Side-chain replacements in a minibinder against an RNA 2',3'-cyclic phosphodiesterase

The site on the RNA 2',3'-cyclic phosphodiesterase from Thermomonosporaceae posed a problem of mixed chemistry. Aromatic and aliphatic side chains lay among charged and polar groups, across strands, loops and a short helix, so a binder had to cover greasy surface without leaving buried polar atoms unpartnered. All structures and binding effects described here were computed, and none was measured.

Target sequence: MVAARGAPGRRLLVWHVLPSGQPDVVRLVRDCQDRLAGLGGLDKVPAEWLHMTTQIVGFADEIPAEQVQAMTDAVVERMAKLEPIEVELGKLWFHSEAVMLGVRPARALDPIRKGIREAIAQTVAAHQPADEPDWTPHISVAYSNGTGPAAPIVRALNPPPPPSSLRVARVHLVAQQREGHLYRWEVLSEAPLGG

Starting 88-residue minibinder: GLSDRLQDLIQMLAQVDSFPVKDVDEVYQEFIKQVDDSDESEENKKIAKKILKKLYKLMKKAAKKGKISKKDAKKIKKAAKKLIKEAE

A model of the two together, with the target as the first chain:
Amino acid sequence: MVAARGAPGRRLLVWHVLPSGQPDVVRLVRDCQDRLAGLGGLDKVPAEWLHMTTQIVGFADEIPAEQVQAMTDAVVERMAKLEPIEVELGKLWFHSEAVMLGVRPARALDPIRKGIREAIAQTVAAHQPADEPDWTPHISVAYSNGTGPAAPIVRALNPPPPPSSLRVARVHLVAQQREGHLYRWEVLSEAPLGG
Amino acid sequence: GLSDRLQDLIQMLAQVDSFPVKDVDEVYQEFIKQVDDSDESEENKKIAKKILKKLYKLMKKAAKKGKISKKDAKKIKKAAKKLIKEAE
């Protein structure tokens, strides 16, 4: 990975849903990206780097390894008690930084995030999760790399393509680095949902 | 209440947070067009356009200094959620 080789930077520990193994999700993302292809100022997210951020933990160099392991064990235990969750992926929205696909129902994935936040609070001494929990689960399809008018983006994204199912059967702990407008990571652990 | 399609359009406008002030009018008119072109009842289109107009006015007011601040963008997002809920 270019980010890992090219920049001695801090690794951010993050829990993600990684959707690239689900072909219907990849096809929906590609449809969105194709609609945007004629517009400047957007970098498409490669299929292999698609992700849904579930909970940022903190920088790896600030968290003792034994606490990372304890957190991971607690997340695995908590996720094992949840059934896999199926949501509709397809709500399109954007802001200055990204074009994104959201989920419906909007709160269906909250039990996963709640479990991860509780595990962090139990195990990672320096990082108590902030109390305001307005989490909008999403998958970014493109990141902005410039400026430009918003009206063409609205036209390109509407009417929206048919939504896809997204099945959440596991979450992954990753060590993430950003290089420019791309997020890349190394997967450290996996926490399957039960069922 | 408003359909998922109309709620999504309203929320999409409310999330557009850093474009040049001169583009606010064009963005608003594009969202009005998307509502008009939608497969929704005339009653629900009217409600959605009223909400869009309120958000547009907030965006114009917030953008008087050249761009919408992070604080004002947060207020606009909150207003959109409130207005959608009030239409239920």

Each variant was made from the best design so far, called the current lead, and compared with it.

(1) With leucine 9 to threonine, in its first helix, the binder was expected to bind less tightly. Leucine had only grazed target Asn158, and threonine made no lasting contact. Although polar contacts appeared elsewhere, binder Arg5 lost its hydrogen bond to Asn158. Threonine, a poorer helix former, may have unsettled this segment, and leucine was kept.

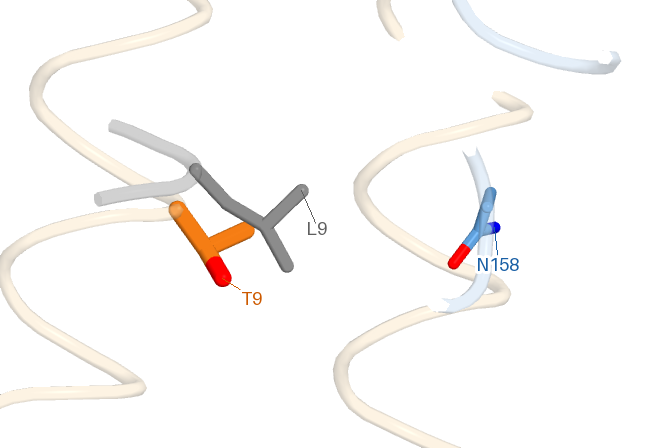
Leucine 9 to threonine beside target Asn158, with the old side chain in gray, the new one in orange and the target in blue. The close-ups each come from a single predicted structure, whose polar contacts are dashed; only those that persist from model to model count as bonds in the text.

(2) Arginine 5 to tyrosine, also in the first helix, likely made the design a much looser binder than the current lead. Arginine had rested against target Asn158 and hydrogen-bonded to it. The variant could not be placed reliably on the target, so the contacts of the tyrosine remained unknown. The replacement was dropped.

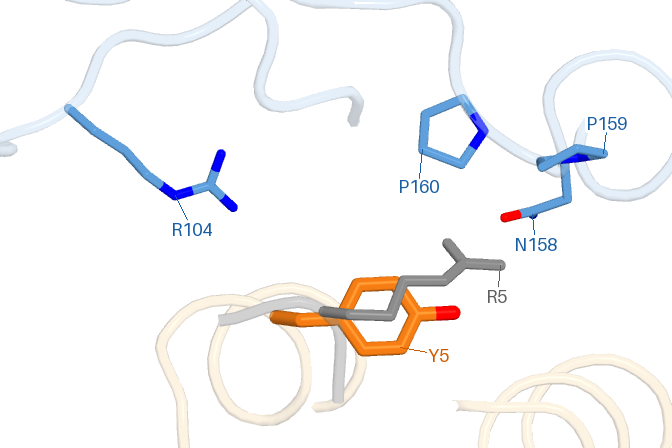
Arginine 5 to tyrosine, with target Arg104, Asn158, Pro159 and Pro160.

(3) With arginine 5 to leucine, the modelled binder appeared to bind the target far less tightly. Again no dependable binding arrangement emerged. Since both an aromatic and an aliphatic residue had fared badly, the position probably depended on the reach, charge or hydrogen bonding of arginine, which was retained.

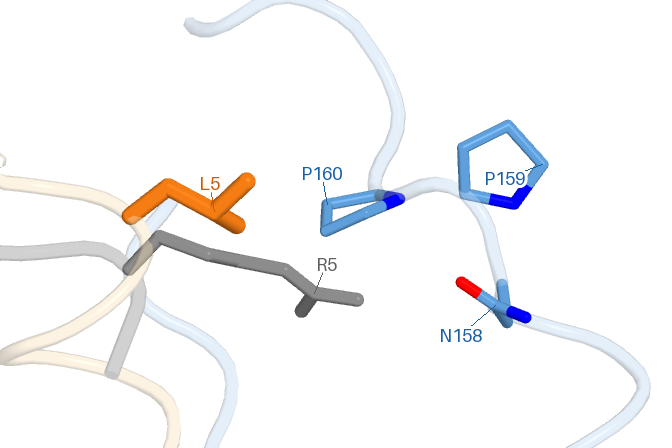
Arginine 5 to leucine, with target Asn158, Pro159 and Pro160.

(4) With glutamine 15 to glutamate, farther along the first helix, the binder was expected to bind more tightly. Both side chains lay against target Trp93, so the contacts did not explain why adding a negative charge helped. This variant became the current lead.

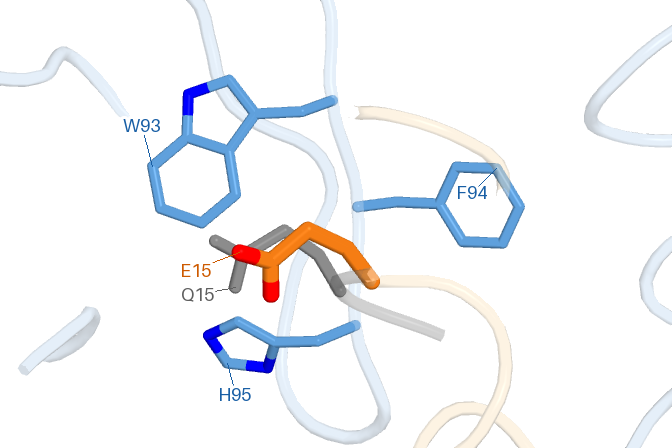
Glutamine 15 to glutamate, with target Trp93, Phe94 and His95.

(5) Aspartate 17 to asparagine, near the end of the first helix, likely made the binder neither tighter nor looser. Aspartate had hydrogen-bonded to target Ser96 in the starting design, but it had no stable partner in the current lead, and asparagine found none either. The charge seemed to matter little here, and the lead was unchanged.

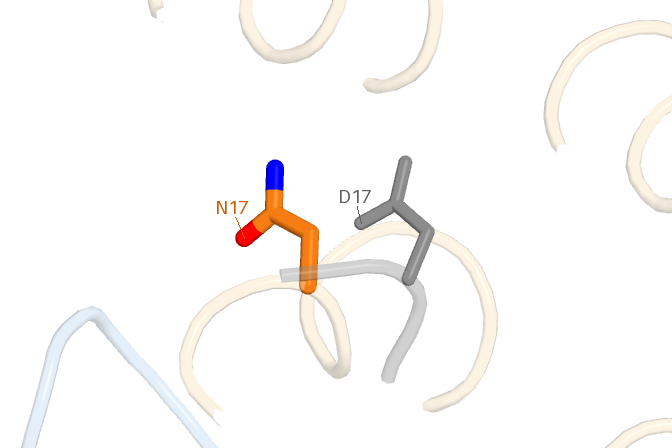
Aspartate 17 to asparagine, with no target residue near enough to be drawn.

(6) With methionine 12 to glutamine, in the first helix, the modelled binder appeared to bind more tightly. Glutamine preserved the packing against Leu92 and Phe94 on a target strand and added a hydrogen bond to target Asn158. An amide of similar length to methionine plausibly suited this border between nonpolar and polar surface. Elsewhere, binder Arg5 moved its packing from target Asn158 to Pro159, binder Asp17 met target His95, and binder Asp4 lost its salt bridge to target Arg104. The replacement was carried forward.

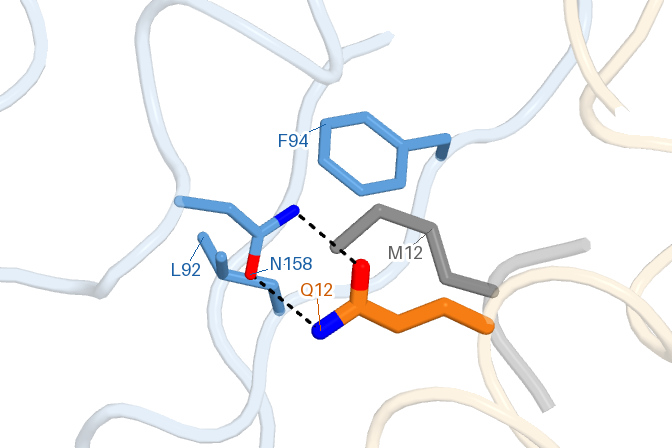
Methionine 12 to glutamine, with target Leu92, Phe94 and Asn158.

(7) With glutamate 30 to phenylalanine, in its second helix, the binder was expected to bind much less tightly. Glutamate had leaned on Val154 and Arg155 of the target helix and formed a salt bridge with the arginine. The ring touched both and reached target Asn158, which binder Gln34 no longer contacted. The extra packing apparently could not make up for the lost charge pair, and glutamate stayed.

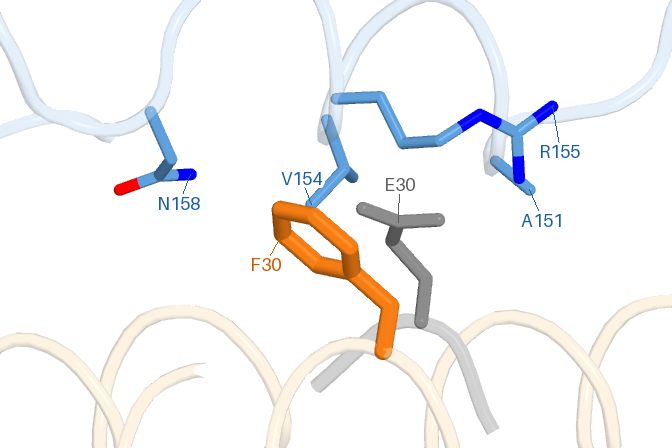
Glutamate 30 to phenylalanine, with target Ala151, Val154, Arg155 and Asn158.

(8) Aspartate 4 to glutamate, early in the first helix, likely left binding about as tight as in the current lead. Aspartate had no persistent target contact, while the longer glutamate approached the similarly charged target Glu88 and gained no favorable partner. The variant was not adopted.

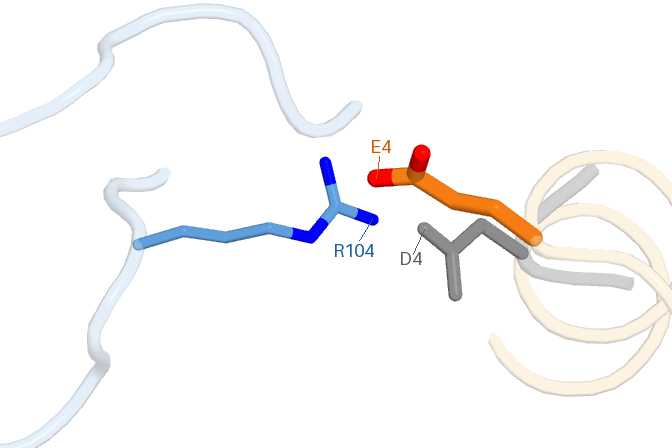
Aspartate 4 to glutamate, with target Arg104.

(9) With phenylalanine 31 to valine, in the second helix, the modelled binder appeared to bind less tightly. The ring had sat against target Val154, which the shorter valine scarcely reached. Binder Gln12 also lost contact with target Leu92, and binder Arg5 with target Pro159, although binder Asp4 regained its salt bridge to target Arg104. Hydrophobic bulk here probably helped to seat the binder, and phenylalanine was kept.

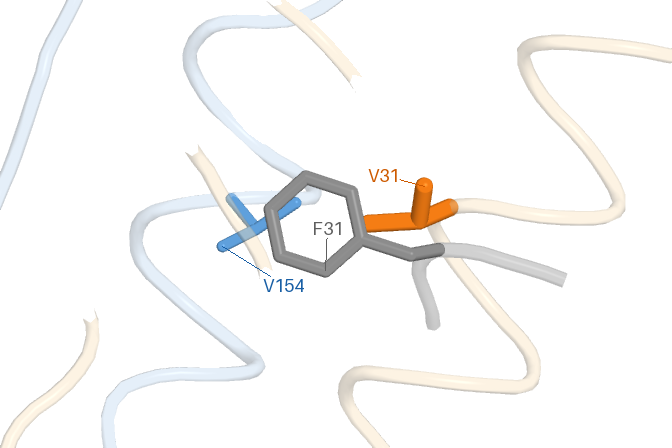
Phenylalanine 31 to valine, with target Val154.

(10) With glutamate 30 to proline, the binder was expected to bind far less tightly. No trustworthy complex was obtained. Like phenylalanine, proline removed the carboxylate that paired with target Arg155, and its lack of a backbone amide hydrogen may also have distorted the second helix. The current lead stood.

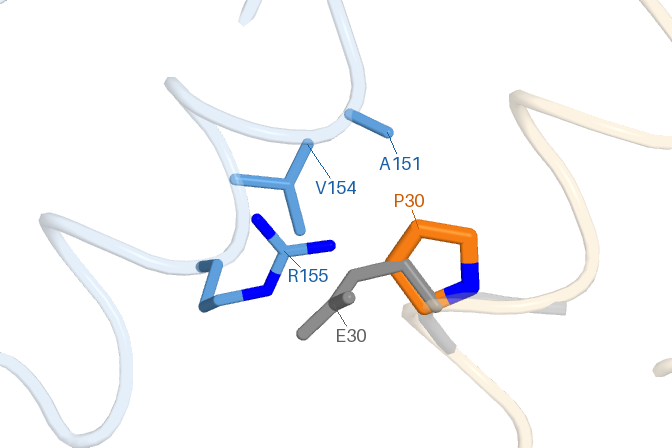
Glutamate 30 to proline, superimposed on the earlier design's pose, with target Ala151, Val154 and Arg155.

(11) Aspartate 17 to threonine likely made the design a looser binder. In the current lead, aspartate now touched target His95 and shared a backbone hydrogen bond with target Ser96. Threonine held neither contact, though binder Glu26 gained packing against target Ala151. Because asparagine had been tolerated in an earlier lead, branching near the backbone was a more plausible cause than loss of charge. Threonine was set aside.

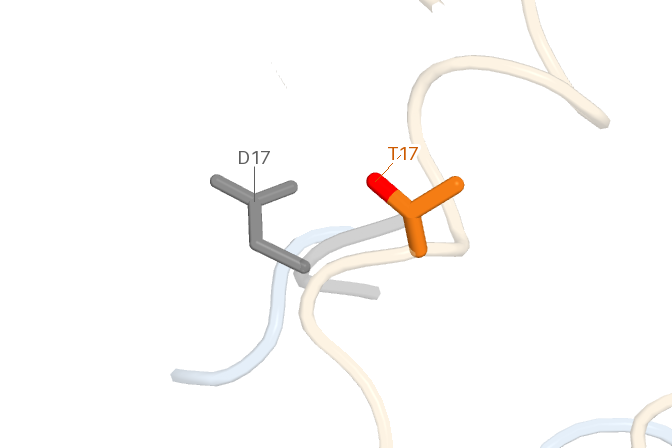
Aspartate 17 to threonine, with the old binder superimposed on the new pose and no target residue near enough to be drawn.

(12) With valine 27 to tryptophan, in the second helix, the modelled binder appeared to bind much less tightly. Valine had fitted against target Ala150 and Ala151. Tryptophan kept Ala150 and reached target Phe94 and Val154, but lost Ala151, while binder Asp17 parted from target His95. The indole was perhaps too large for the close approach of binder and target helices, and valine remained.

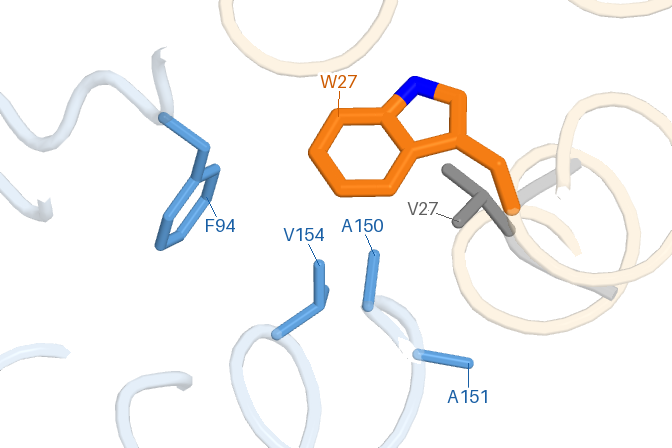
Valine 27 to tryptophan, with target Phe94, Ala150, Ala151 and Val154.

(13) With glutamate 26 to tyrosine, in the same helix, the binder was expected to bind far less tightly. Glutamate had only brushed target Ala151, and the position of the variant on the target was uncertain, so the contacts did not account for so large an effect. The replacement was discarded.

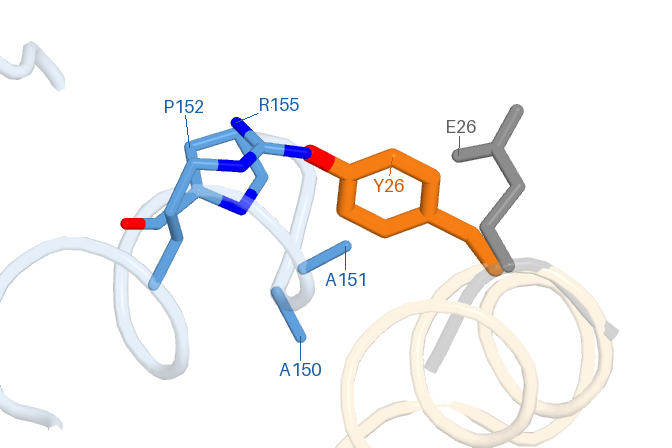
Glutamate 26 to tyrosine, superimposed on the earlier design's pose, with target Ala150, Ala151, Pro152 and Arg155.

(14) Aspartate 4 to glutamate, glutamate 15 to threonine and aspartate 17 to asparagine together likely made the design a tighter binder. The binder shifted on the target. Its Glu4 lay against target Arg104 in a salt bridge, where aspartate had been unpartnered. Its Thr15 packed against target Phe94 and hydrogen-bonded to that residue's backbone, where glutamate had only skimmed Trp93 and Phe94. Its Asn17 gave up the contacts with target His95 and Ser96. Meanwhile, binder Val16 gained contact with target Phe94, and binder Phe19 with target Glu97 and Ala98. The replacements at 4 and 17 had each been neutral alone, the latter in an earlier lead, but threonine 15 was never tested separately, so the gain could not be assigned to any one of them. All three were carried forward.

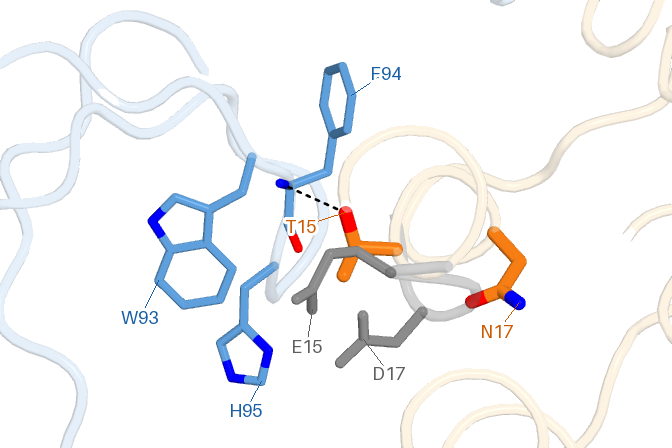
Glutamate 15 to threonine and aspartate 17 to asparagine, with target Trp93, Phe94 and His95.

(15) With aspartate 23 to phenylalanine, in the loop between the first two helices, the modelled binder appeared to bind much less tightly. Aspartate had rested on target Pro149 and hydrogen-bonded to the backbone of Ala150 and Ala151, probably capping the exposed amides at the start of the target helix. Phenylalanine touched target Gly148 and Pro149 but could supply no such cap. Binder Phe19 also moved from target Glu97 and Ala98 to Ala150, and binder Ser18 lost target His95. Aspartate was retained.

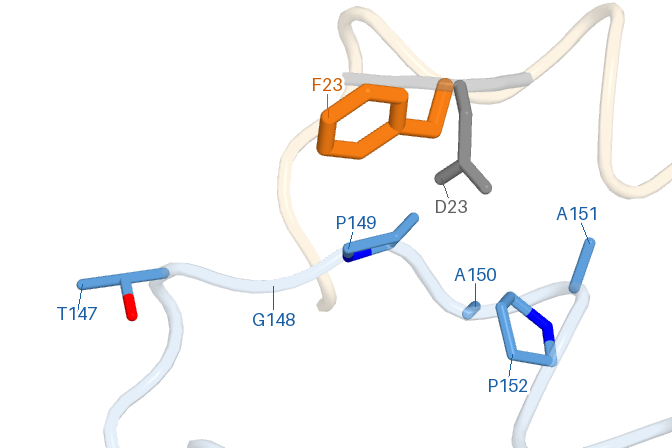
Aspartate 23 to phenylalanine, with target residues Thr147 through Pro152.

The best design overall was variant 14, which had a confidently modelled interface and was predicted to bind far more tightly than the starting design. It differed from the start in carrying Glu4, Gln12, Thr15 and Asn17.

Final sequence: GLSERLQDLIQQLATVNSFPVKDVDEVYQEFIKQVDDSDESEENKKIAKKILKKLYKLMKKAAKKGKISKKDAKKIKKAAKKLIKEAE

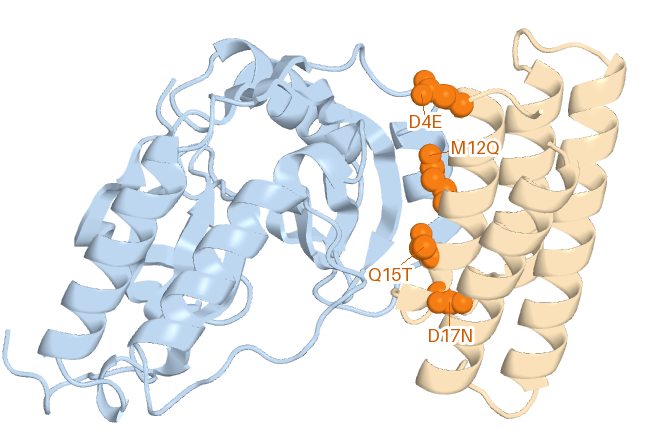
The final complex, with the target in pale blue, the binder in pale orange and the side chains that differ from the start as orange spheres.

The predictions favored a first helix that combined packing with well-placed polar groups. Acidic residues at binder positions 4 and 8 paired with target Arg104, and binder Arg5 and Gln12 hydrogen-bonded to target Asn158. Binder Gln12, Thr15, Val16 and the loop residue Phe19 gathered around target Phe94. Against the target helix, the predictions favored a capping aspartate at binder position 23, a compact valine at 27, a glutamate at 30 for target Arg155, and a large hydrophobic residue at 31 for target Val154. They disfavored aromatic replacements at 5, 23, 26, 27 and 30, leucine at 5, threonine at 9 or 17, proline at 30 and valine at 31. Added hydrophobic bulk was not expected to help where it cost a hydrogen bond, a salt bridge or a close fit.